Target: a transcriptional regulatory protein from unclassified Paracoccaceae.

Target sequence (possibly a single domain): MKRILNRKSLSEQVAEALGEDIRDGRLKLGQMLSENQIATDLGVSRTPVREAFSHLEFQGLLVTKPQSGTFVFSPSQEDIKEIFEIRSCLELQGLQSSLKASEKTFSVALHSICEEMDSAFNAGDEDKYAKLDHRFHESFVLFSGNRLLASVYNPISLKLRALANNNLLIKMLDEVSHSEHLQIAQNFGHKQFFEVKTLMTQHLARFEGVLDQYQMSDPI

Starting minibinder: DDDDDDDDDDEDLAAALARLINIVLDGDGDDDEIEPAIDEMENSSNPDIRQLGREARRVLRDSNSNSADRRFDLIQIIIEFFRRID

All structures and binding effects here were computed, so they may differ from what experiments would show.

## Mutant 1

The binder received D62->N and F72->S. Its loop residue D62 had no steady partner, while F72, on helix 4, lay against target L142, G145, N146, R147 and A150. The predicted binding call was greatly weakened relative to the starting design, which remained the incumbent.

S72 only grazed target L142 and A150, and binder Q76 lost its hydrogen bond to the L142 backbone. N62 stayed unengaged, so the missing aromatic ring was the likelier cause.

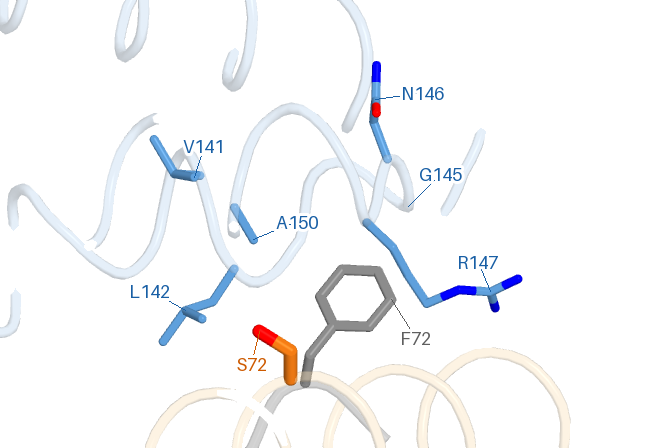
F72->S, with the old side chain gray, the new one orange and target residues, including L142, R147 and A150, blue. In every panel, a dashed line is a polar contact in that particular model; some don't hold up in repeat predictions, and the text doesn't count them.

## Mutant 2

The swaps were N22->T, D26->Y and F72->P. On binder helix 1, N22 had hydrogen-bonded to target S112 and E116, and D26 had formed a salt bridge with target R135; F72 had covered the L142 patch. Predicted affinity sank far below the incumbent's.

The binder shifted: T22 kept only the S112 bond, Y26 rested on target L132 and R135, and P72 made little contact. Proline removed the ring and may have strained helix 4, though its effect was not isolated.

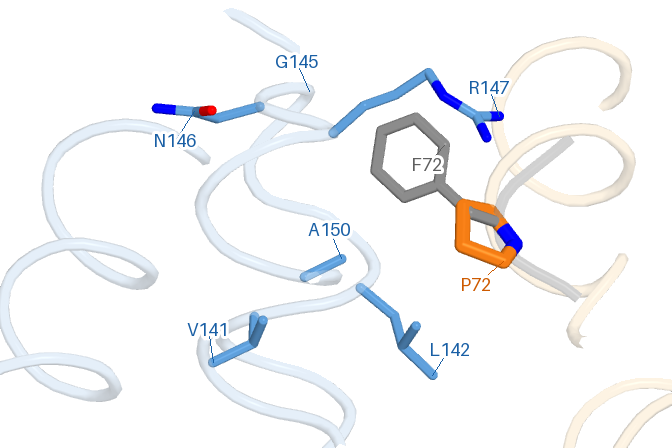
F72->P beside target L142, R147 and A150.

## Mutant 3

N64->R and N66->S altered a binder loop where N64 had no lasting contact and N66 just brushed target E16. Modelled binding was preserved, and the incumbent stayed.

Neither new residue held on to the target, which probably explained the tolerance.

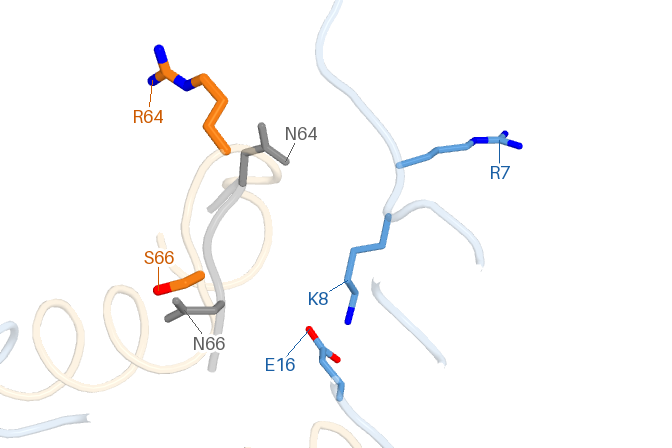
N64->R and N66->S with target R7, K8 and E16.

## Mutant 4

This mutant combined L25->D, R71->Y and D73->Q. L25, on binder helix 1, had nestled among target I113, R135, L142 and F143. On helix 4, R71 and D73 had formed salt bridges with target E138 and R147, respectively. Computed binding trailed the incumbent's by a wide margin.

D25 touched only R135, both salt bridges vanished, and binder D28 lost another to target R161. Placing a carboxylate by a greasy patch and removing charge pairs could each have hurt.

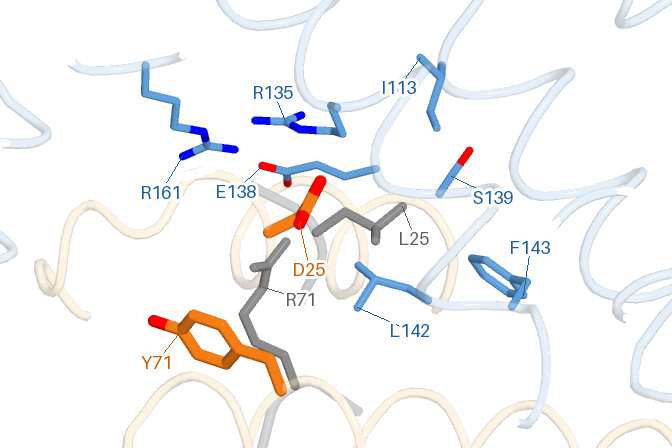
L25->D and R71->Y with target I113, R135, E138, L142 and F143.

## Mutant 5

L25->Y replaced the same binder leucine, and I78->T changed a helix 4 residue that skimmed target T105. Introducing them was predicted to lower binding relative to the incumbent.

Y25 met target R135, E138, S139 and L142 but no longer I113 or F143, while T78 still skimmed T105. Tyrosine may have been too long for the hydrophobic spot leucine had filled.

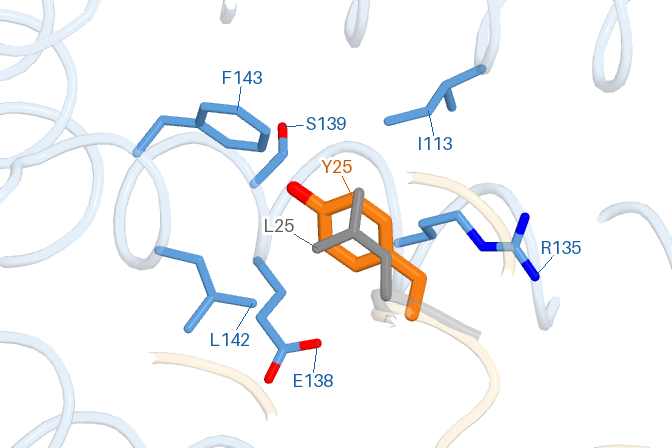
L25->Y among target I113, R135, E138, S139, L142 and F143.

## Mutant 6

S67->D and I75->Q both fell on binder helix 4, where S67 had hydrogen-bonded to target E16 and I75 had pressed against target L142 and F143. The computed call was much weaker binding than the incumbent's.

The binder could not be placed reliably, leaving its contacts unknown. Repulsion from E16 and a polar amide facing hydrophobic side chains were both plausible causes.

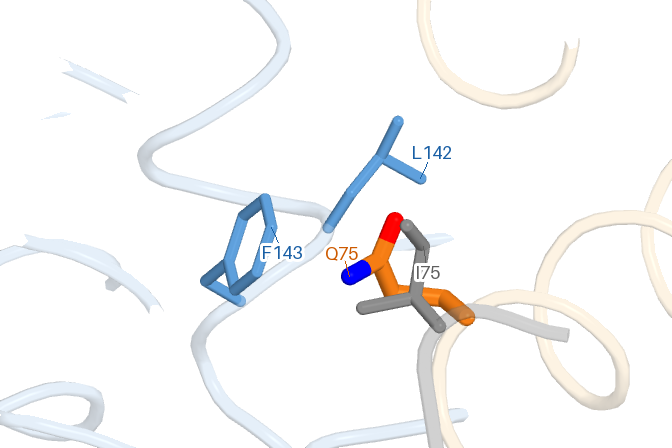
I75->Q with target L142 and F143.

## Mutant 7

I21->M accompanied F72->S. I21, on binder helix 1, had touched target A109 and F143, and F72 had occupied the target patch between L142 and A150. Expected affinity fell below the incumbent's.

M21 additionally reached target V108, S72 made only glancing contacts, and binder N22 lost its bond to target E116. Losing the ring again seemed responsible. The drop was smaller than in mutant 1, perhaps because M21 compensated or because D62 was retained.

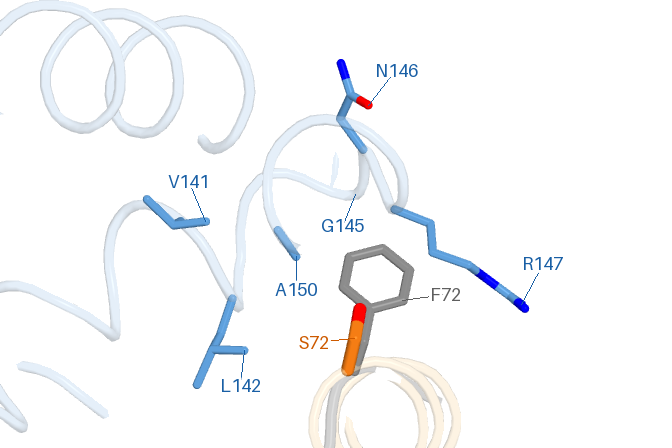
F72->S next to target L142, R147 and A150.

## Mutant 8

Binder helix 4 took I75->R and F82->D. I75 had sat on target L142 and F143, and F82 on target T105. Predicted binding was severely impaired compared with the incumbent.

No trustworthy bound arrangement emerged. Together with mutant 6, this suggested that position 75 needed a nonpolar side chain, although neither mutant changed it alone.

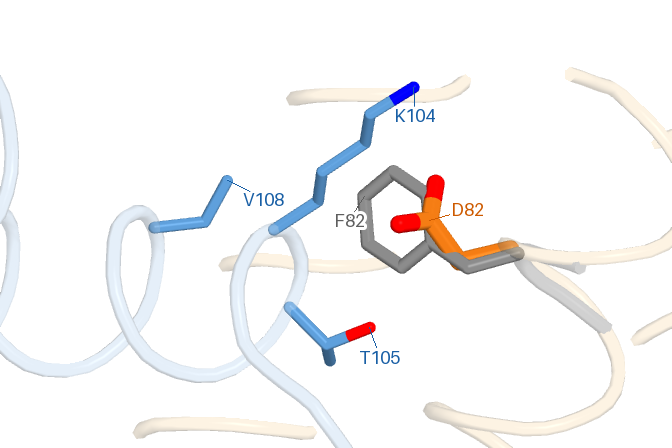
F82->D, laid onto the earlier design's pose, with target K104, T105 and V108.

## Mutant 9

I79->V and F82->A shortened two side chains on binder helix 4. I79 had contacted target S102, T105 and F143, and F82 had leaned on T105. Computed binding surpassed the incumbent's, and both swaps were carried forward.

V79 kept the same partners, while A82 scarcely reached T105. Binder S63 gained a backbone hydrogen bond with target K8, though binder N22 lost its bond to target E116 and binder D86 its packing against target K104. Smaller side chains may have let the helix settle differently, but the contacts offered no clear explanation.

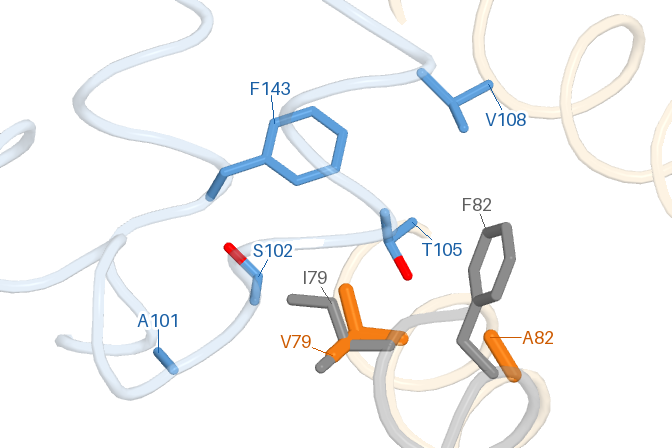
I79->V and F82->A with target S102, T105 and F143.

## Mutant 10

The new incumbent received D28->N, N66->F and Q76->R. In its loops, D28 had paired with target R161 and N66 had no steady partner; on helix 4, Q76 had bonded to the backbone of target L142. The swaps were predicted to reduce binding and were dropped.

None of the new residues engaged the target, and hydrogen bonds to target K8 and E16 also disappeared. The combined loss of polar contacts probably accounted for the decline.

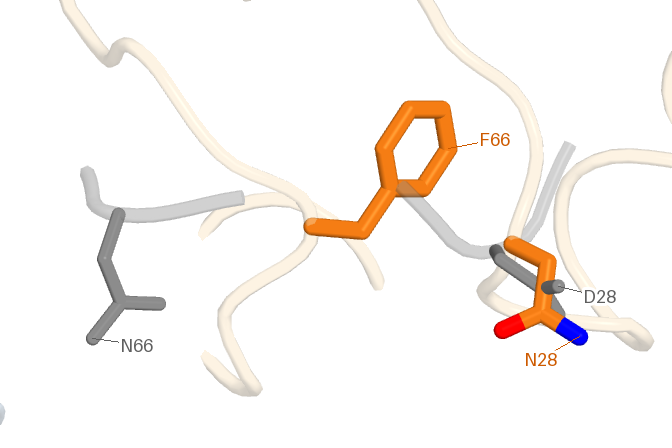
D28->N and N66->F, with the old binder laid onto the new pose and no target residue near enough to draw.

## Mutant 11

The swaps were N22->D, A68->M and D69->E. Binder N22 had hydrogen-bonded to target S112, while A68 and D69, on helix 4, had only brushed target N154 and R147, respectively. The predicted binding call was improved, and this mutant became the incumbent.

M68 spread across target V141, L142, A150, Y153, N154 and S157, with a backbone hydrogen bond to N154. E69 formed a salt bridge with target R147 and a hydrogen bond to S151. Binder R70 took over from S67 as the partner of target E16. The longer side chains probably outweighed D22's unfavorable position near the like-charged target E116, though no swap was tested alone.

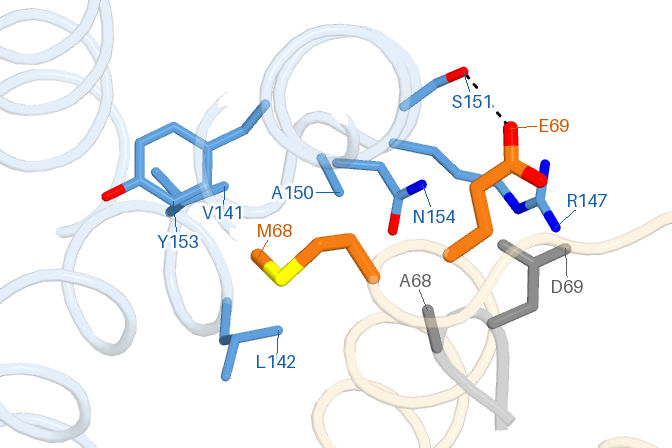
A68->M and D69->E with target V141, R147, S151, Y153 and N154.

## Mutant 12

D4->G, L60->M and N64->H came together. Binder D4 (helix 1) and L60 (helix 3) had no stable contacts, and loop residue N64 had grazed target R7 and E12. Predicted affinity stayed about level with the incumbent's, and the swaps were not kept.

H64 hydrogen-bonded to E12, while binder S65 lost its bond to target R147. These peripheral changes may have cancelled out.

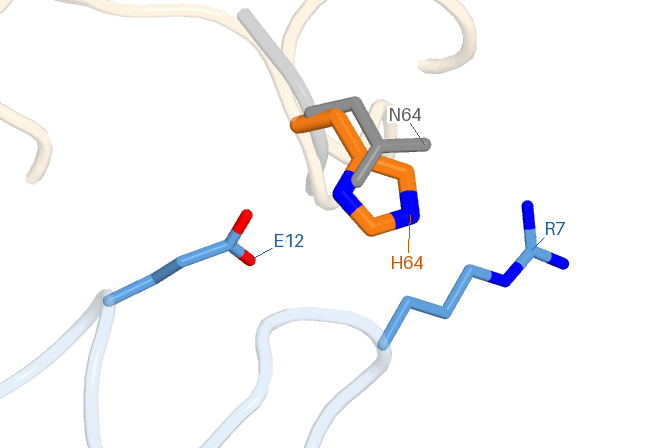
N64->H beside target R7 and E12.

## Mutant 13

This mutant carried I21->R and G27->S. Binder I21 by now only skimmed target T105, and loop residue G27 lightly touched target R23 and R161. Modelled binding was preserved, leaving the incumbent in place.

R21 lay against target A109 and F143, and S27 had no steady partner. Arginine's aliphatic stem could have supplied nonpolar contact while its charge stayed exposed.

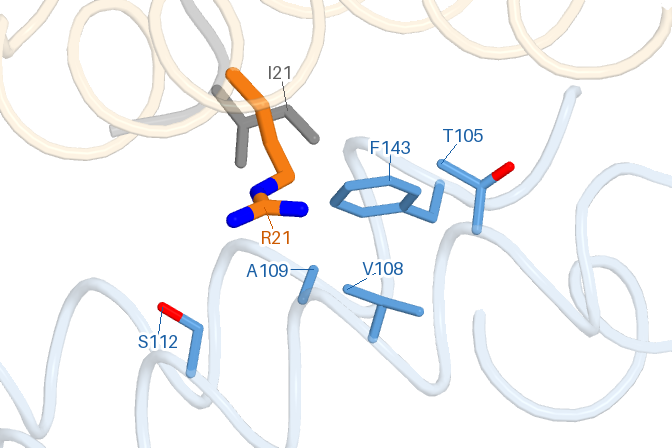
I21->R with target T105, A109 and F143.

## Mutant 14

The binder took E35->D, N66->S and F72->H. E35, on helix 2, had been unengaged, N66 had rested on target N154, and F72 still covered target L142, G145, N146, R147 and A150. Computed binding resembled that of the incumbent, which was retained.

D35 stayed free and S66 still met N154. H72 kept all of phenylalanine's partners and added hydrogen bonds to the backbones of target G145 and N146. Set against serine and proline, this suggested that a flat ring mattered here, while the extra polar contacts brought no evident net gain.

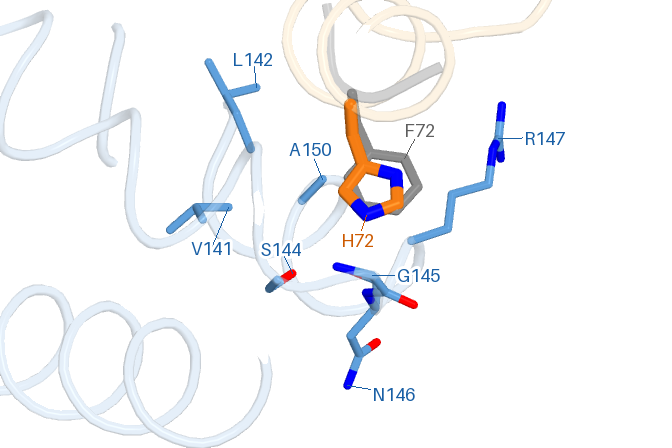
F72->H with target L142, G145, N146, R147 and A150.

## Mutant 15

The swaps were L25->Q, G27->Y and I75->F. Binder L25 had sat among target I113, R135, S139 and F143, G27 had grazed target R23 and R161, and I75 had covered target L142 and F143. Introducing the three was predicted to lower binding relative to the incumbent.

Q25 touched I113 and made hydrogen bonds with target A109 and R135, but left S139 and F143. Y27 hardly reached R135. F75 kept isoleucine's partners, while binder M68 lost target V141. Poorer hydrophobic fit at position 25 was a likely cause, though the bulkier F75 may have contributed.

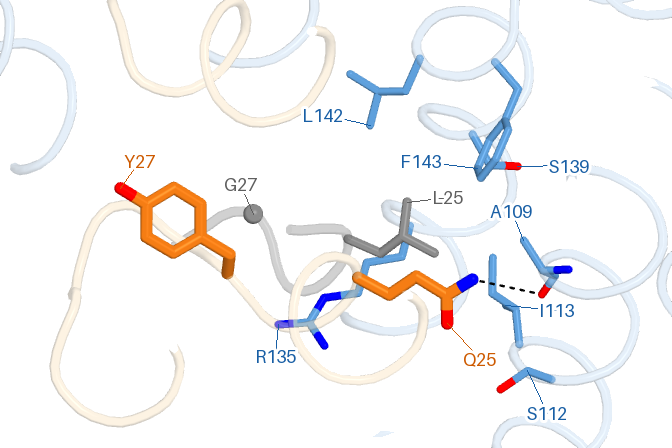
L25->Q and G27->Y with target A109, I113, R135 and F143.

## What the predictions favored

The best design was mutant 11, carrying N22->D, A68->M, D69->E, I79->V and F82->A. It had a confidently modelled interface and was predicted to bind better than the start.

Final sequence: DDDDDDDDDDEDLAAALARLIDIVLDGDGDDDEIEPAIDEMENSSNPDIRQLGREARRVLRDSNSNSMERRFDLIQIIVEFARRID

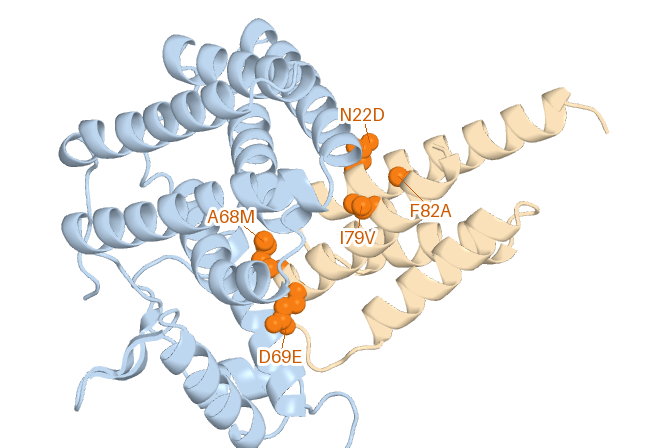
The final complex, with the target pale blue, the binder pale orange and side chains that differ from the start as orange spheres.

The predictions favored a binder that covered the hydrophobic surface around target L142 and F143 using helices 1 and 4. On the binder, that meant leucine at 25, a flat ring (phenylalanine or histidine) at 72 and a nonpolar residue such as isoleucine at 75. Methionine at 68 extended this cover toward target Y153, and valine at 79 with alanine at 82 suited the region near target T105.

Around that core, they favored complementary charges: binder D26 with target R135, binder E69 and D73 with target R147, and binder R70 and R71 with target E16 and E138. Binder positions 21, 64 and 66 appeared permissive.

Because swaps always came in groups, the binder changes to avoid remained inferences: serine or proline at 72, aspartate, glutamine or tyrosine at 25, polar or charged residues at 75, and removing several salt bridges or hydrogen bonds at once.